The target is an LptA/OstA family protein from Pedomonas.

Target sequence: MRWWLAAMTAMAVSGGTVLGAQAAQAQGISALKRHDTNATIDVNADRIEVRDRENLALFQGNVKVDQADMTLEANTVRVYYDRGQAESLVIQRIDANGNVRLTSPSERAVGNYGIYDVRQRQITLVGNVRLTKGDSTLNGDRLQVNLESGVMRLDGAPAVAGQSSSRVTGRFVVPPRDDQTNSQ

Starting minibinder sequence: MQELSRTEFPNGVVVIIERDEDNPSDFYVDLRFDDPDEEDQSFRFKSLMDAIGFALALKDEIREELAQ

Predicted complex (target, then binder):
Amino acid sequence: MRWWLAAMTAMAVSGGTVLGAQAAQAQGISALKRHDTNATIDVNADRIEVRDRENLALFQGNVKVDQADMTLEANTVRVYYDRGQAESLVIQRIDANGNVRLTSPSERAVGNYGIYDVRQRQITLVGNVRLTKGDSTLNGDRLQVNLESGVMRLDGAPAVAGQSSSRVTGRFVVPPRDDQTNSQ
Amino acid sequence: MQELSRTEFPNGVVVIIERDEDNPSDFYVDLRFDDPDEEDQSFRFKSLMDAIGFALALKDEIREELAQ
């Protein structure tokens, strides 16, 4: 019975995790363009369930996900990961459900459901979406944020049964109000 | 300590993930044995995801031992 000795030795040697920590250098112009998607993702919750066969960690209760100065909060979060070498986990996607709140230094968005696709560096919020920046508030059904470009797109709800629709009405994304870049 | 996750194996080994309530950035993976000849172990992490990855590796090792 020597497996725990080998595991302990390997884990002690790998005490530094494969977090991909790096000296992030903030040179960003817009808040969303400056987001370091390679920064460590920290998750906290009241309860967790790890579903090994599904490569899924389920987080429940007052869930808070932090990456650099971006925070995502929800009632429930699903983290989909791949197994890397040894003990490392590579986060692929984060699905947030229930009272979703996305916060950065300059803006806040809320919605019913959210997806952070870490590989593609995109965030999508869906369902009664409200985006707040400064004193400005925009409402729609779907917000998509590209974290590489900083481009945000907010759409209204499509038509539902009975043909009553929320219009896609030129709910604009920057640059006219442009807390994003102050292109004026 | 707040217990976040618990896995019990048929051979009496238990893997537990805990959070320090007084230092909420501290997480522990505990490896506990039902065999008095084996010493319990605890491993500290600053990241819950790192604690989860470590616990998964421990559970893989335990499963391999139980399979053979």

All structures and effects on binding described here come from computational models of the complex, not from measurements.

The first mutant of the starting design, which serves as the initial template, is L31V/I52F. Binder L31, in the third strand, touches target W3, and binder I52, in the helix, rests against target I48, V50, F59 and L89. Computed binding goes down sharply, and the template is kept. The mutant cannot be placed reliably on the target. A phenylalanine may be too bulky for the hydrophobic patch that isoleucine fills, although L31V could also contribute.

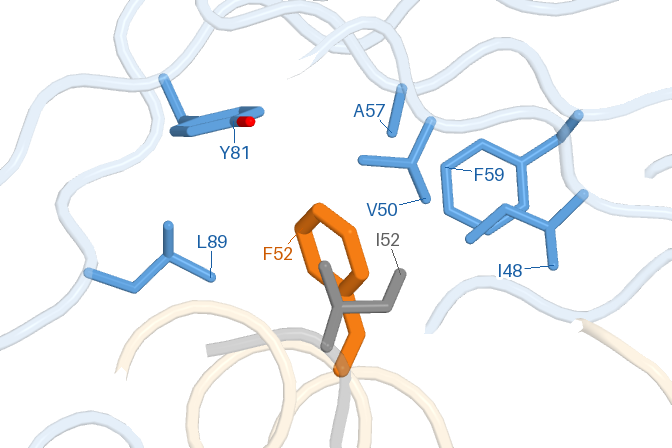
I52F with target I48, V50, F59 and L89; in the close-ups, the old side chain is gray, the new one orange and target residues blue. These views use one predicted model apiece and draw its polar contacts as dashes; the text follows the consensus of the predictions, so the two can differ.

S5Y/P24Q changes a serine in the binder's first strand that contacts target I48 and a loop proline that only grazes target N44. The pair is predicted to boost binding and becomes the template. Y5 lies against both I48 and V50 of the target, Q24 remains marginal, and binder L31 gains a contact with target W4. Wider coverage of the hydrophobic surface by the aromatic ring is a plausible reason, but neither substitution is tested alone.

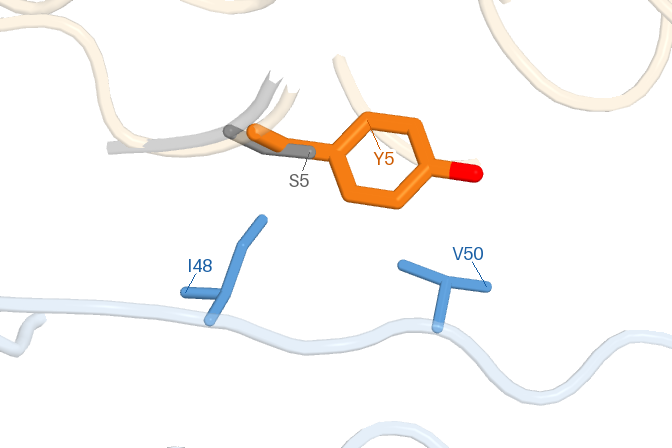
S5Y with target I48 and V50.

Q2E replaces a first-strand glutamine that hydrogen-bonds to the backbone of target D46. Computed binding is essentially unchanged, so Q2 stays. E2 hardly reaches D46, and contacts of binder L31 and I62 with target W4 and of binder L58 with target M8 disappear. Neither these contacts nor the hydrogen bond appears to be essential.

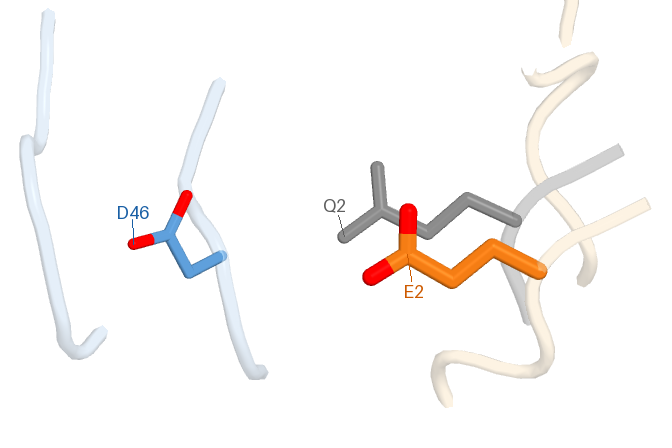
Q2E with target D46.

R19Y alters the binder's second strand, where the arginine hydrogen-bonds to target N44 and the backbone of A45. This substitution is predicted to diminish binding greatly and is discarded. No dependable binding arrangement emerges. A rigid, neutral tyrosine probably cannot reproduce the bonds made by the long, flexible arginine and its guanidinium group.

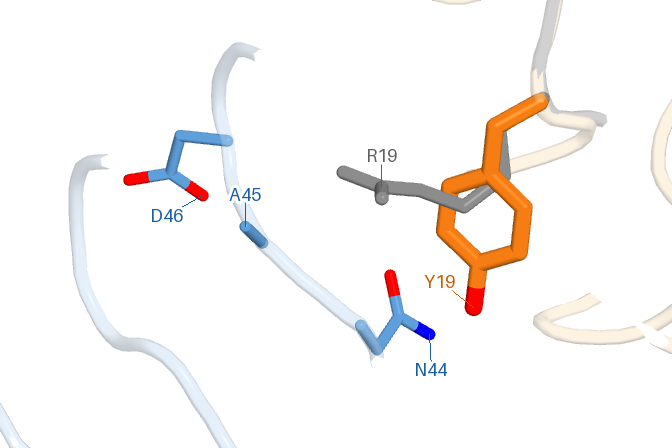
R19Y laid onto the template's pose, with target N44, A45 and D46.

In L4I/A57E, the original first-strand L4 contacts target I48, and A57 in the binder's helix contacts target M8 and E87. Computed binding goes down, leaving the template in place. I4 retains the backbone hydrogen bond with I48, but its side chain lies against target D46. E57 forms a salt bridge with target R83 while still touching E87. Elsewhere, binder D60 comes close to the like-charged target D52, and binder Q2, I52 and L58 lose their contacts with target D46, V50 and M8, respectively. Charge repulsion and looser packing may outweigh the new salt bridge, though the share of each substitution is unknown.

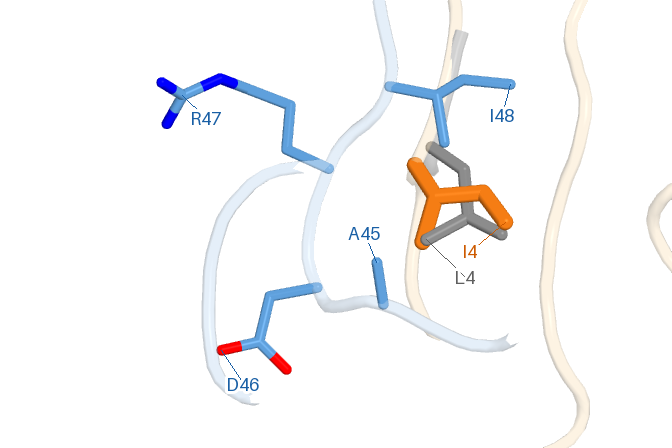
L4I with target A45, D46, R47 and I48.

R44F/A57V combines a change at binder R44, a fourth-strand residue with no persistent target contact, with another at binder A57, beside target M8 and E87. Computed binding goes up, and both substitutions enter the template. F44 also makes no lasting contact, and V57 touches only E87. The side-chain contact of binder L4 with target I48 is lost, as are those of binder L31 and E61 with target W4. The contacts do not explain the gain, and it cannot be assigned to either substitution.

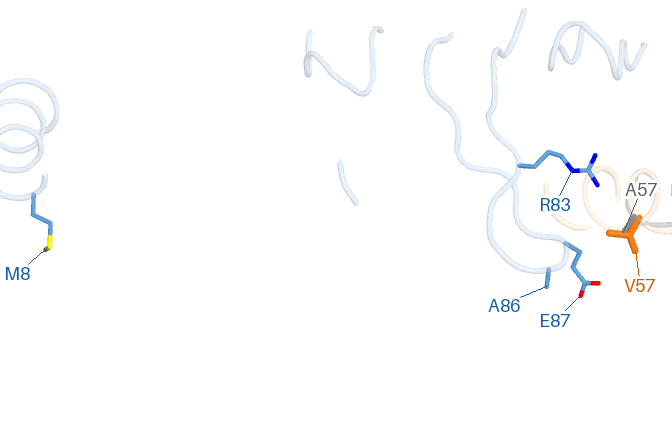
A57V with target M8, R83, A86 and E87.

The mutant L4Y replaces a leucine whose backbone hydrogen-bonds to that of target I48, as in the pairing of β-strands. A steep fall in computed binding follows, and L4 is retained. Y4 touches target D46 and I48 and hydrogen-bonds to the backbone of A45, but the backbone pairing is gone. Binder F27 leaves target N44, while binder L31, E38 and S47 find new partners in target W4, R2 and D42. The larger ring seems to shift the binder into a less favorable position that these additional contacts do not offset.

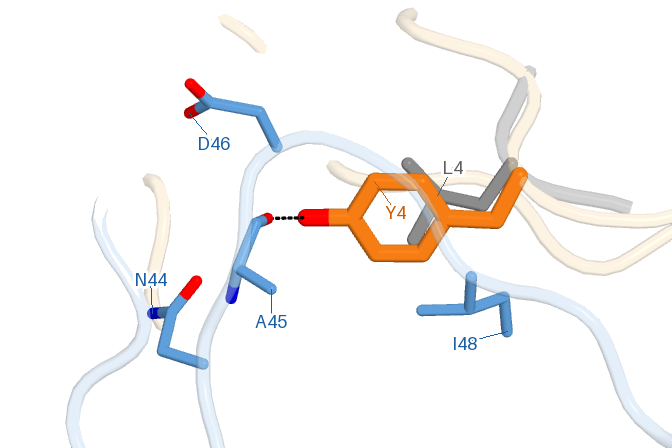
L4Y with target N44, A45, D46 and I48, the old binder laid onto the new pose.

R19F/Q24N changes two binder residues near target N44. In the current template, R19 hydrogen-bonds to N44 and the A45 backbone and forms a salt bridge with target D46, while the Q24 backbone also bonds to N44. The mutant is predicted to diminish binding severely and is not adopted. F19 only brushes N44, N24 has no stable partner, and binder F27 loses its contact with N44, although binder E65 gains one with target W3. Loss of the polar network is the likely cause, consistent with R19Y, but Q24N may add to it.

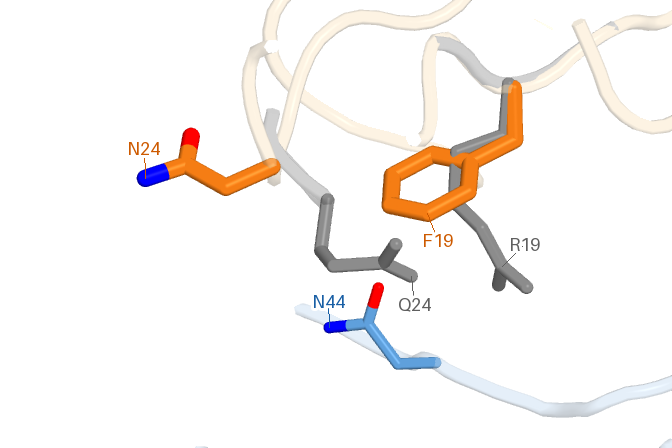
R19F/Q24N with target N44, the old binder laid onto the new pose.

Y5N/F27Q exchanges two of the binder's aromatic residues for amides: Y5, which covers target I48 and V50, and third-strand F27, which leans against target N44. Computed binding goes down by a wide margin, so both aromatics stay. N5 touches I48 and hydrogen-bonds to its backbone but no longer reaches V50, and Q27 scarcely meets N44. Binder Q24 loses its bond to N44, while binder L4 regains side-chain contact with I48. The new hydrogen bond apparently does not make up for the surface the rings covered, though their separate contributions are unresolved.

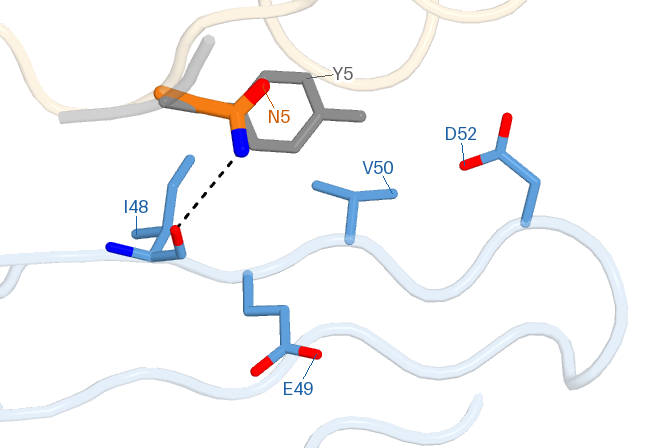
Y5N with target I48, E49, V50 and D52.

R19L/G53R replaces the arginine bonded to target N44, A45 and D46, together with a glycine in the binder's helix that lies just within reach of target E87 and L89. The pair is predicted to diminish binding drastically, and the template stands. The modelled complex is too uncertain to define new contacts. Leucine cannot make the polar bonds of R19, which may suffice to explain the result. An arginine at position 53 could also crowd the interface.

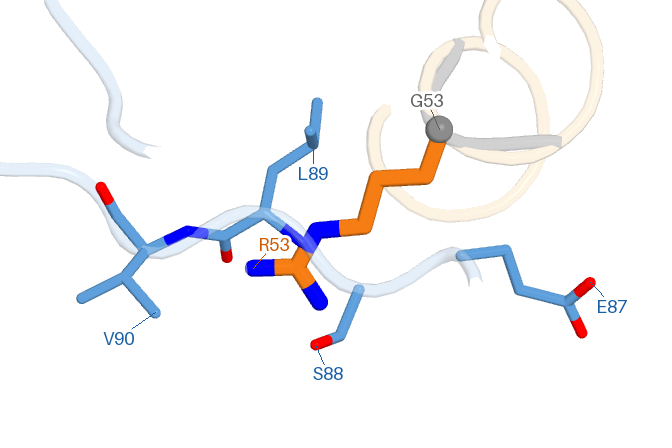
G53R laid onto the template's pose, with target E87, S88, L89 and V90.

L4E introduces a negative charge at the binder position that pairs with the backbone of target I48. Computed binding drops steeply, and the substitution is set aside. No trustworthy complex is obtained. Glutamate is probably ill-suited to a site between the hydrophobic I48 and the acidic D46 of the target.

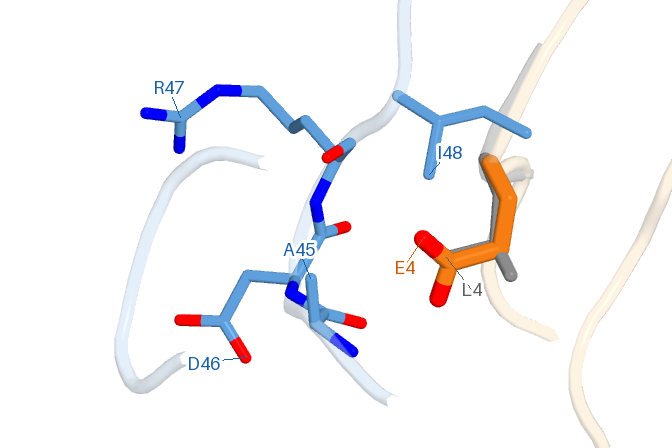
L4E laid onto the template's pose, with target A45, D46, R47 and I48.

With R19N, a short, neutral amide takes the place of the arginine that engages target N44, A45 and D46. The change is predicted to diminish binding greatly, so R19 remains. The binder's placement is again uncertain. Together with the tyrosine, phenylalanine and leucine mutants, this suggests that neither bulk nor polarity alone is enough, and that the site needs arginine's combination of reach, hydrogen-bond donors and positive charge.

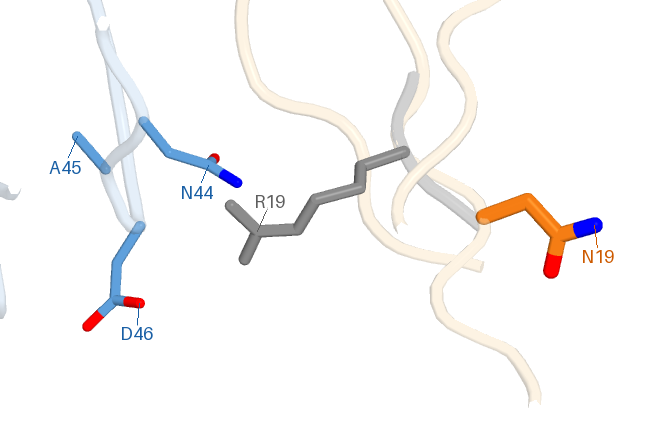
R19N laid onto the template's pose, with target N44, A45 and D46.

F54T changes a phenylalanine in the binder's helix that has only a glancing contact with target E87. Computed binding holds about steady, and the template is unchanged. T54 is just as peripheral, suggesting that the ring contributes little here.

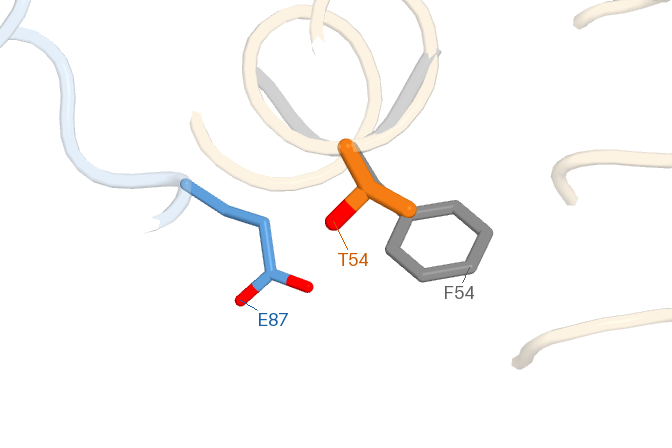
F54T with target E87.

L48F/D60N involves two residues of the binder's helix: L48 nestles against target V43, I48 and F59, and D60 forms a salt bridge with target R83. Computed binding goes down sharply, and neither substitution is carried forward. The mutant yields no reliable arrangement with the target. Phenylalanine may overfill the hydrophobic site, and asparagine removes the charge that pairs with R83, so either or both could be responsible.

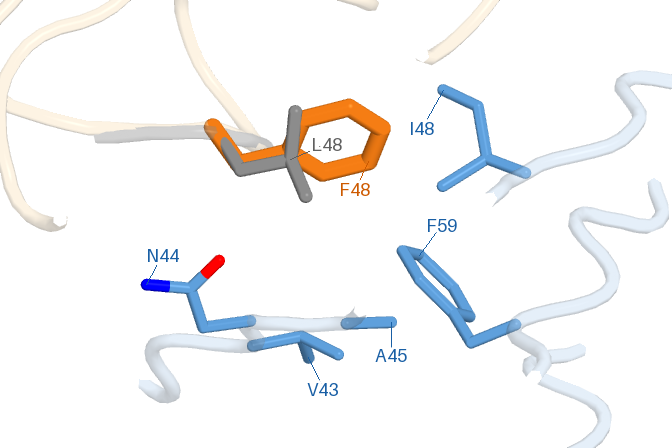
L48F laid onto the template's pose, with target V43, N44, A45, I48 and F59.

F54K places a lysine at the helix position where phenylalanine skims target E87. It is predicted to boost binding and becomes the template. K54 lies along E87 and forms a salt bridge with it, and binder L4 recovers its side-chain contact with target I48. Because threonine makes little difference here, the gain probably comes from lysine's length and complementary charge rather than from removal of the ring.

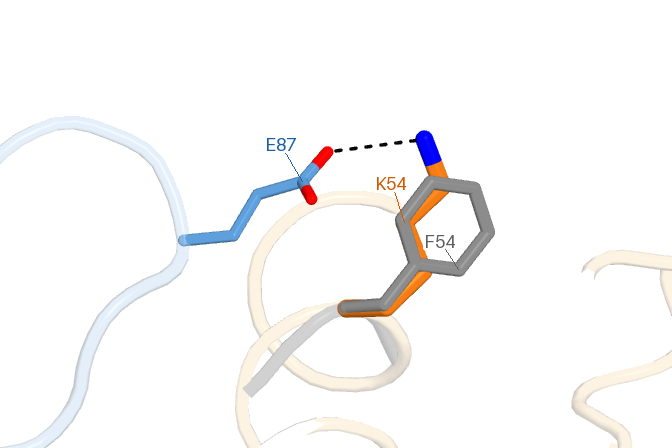
F54K with target E87.

The best design overall carries S5Y/P24Q/R44F/F54K/A57V. It is predicted to bind far better than the starting design, and its interface is modelled with confidence.

Final minibinder sequence: MQELYRTEFPNGVVVIIERDEDNQSDFYVDLRFDDPDEEDQSFFFKSLMDAIGKALVLKDEIREELAQ

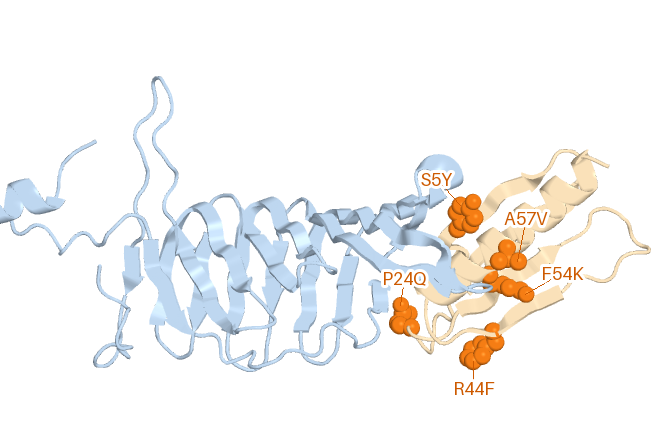
The final complex, with the target pale blue, the binder pale orange and side chains that differ from the start as orange spheres.

For this target, the predictions favor a binder that combines strand pairing, a hydrophobic core and complementary charges around it. In the binder's sheet, they favor leucine at position 4, paired with the backbone of target I48, and an aromatic residue such as Y5 over target I48 and V50. Arginine is strongly preferred at position 19, bonding to target N44 and A45, with binder Q24 and F27 also meeting N44.

In the binder's helix, L48, M49, I52 and L56 cover the target's hydrophobic surface of V43, I48, V50, F59, Y81, L89 and I91, although M49 and L56 are never varied. At the rim, the models favor lysine at position 54 opposite target E87, and they retain salt bridges from binder D60 to target R83 and from binder K59 and R63 to target D52.

The predictions argue most clearly against replacing binder R19 or putting tyrosine or glutamate at position 4. On evidence from double mutants only, they also disfavor phenylalanine at binder positions 48 and 52, small polar residues in place of Y5 and F27, added negative charge at position 57, and loss of the charge at position 60.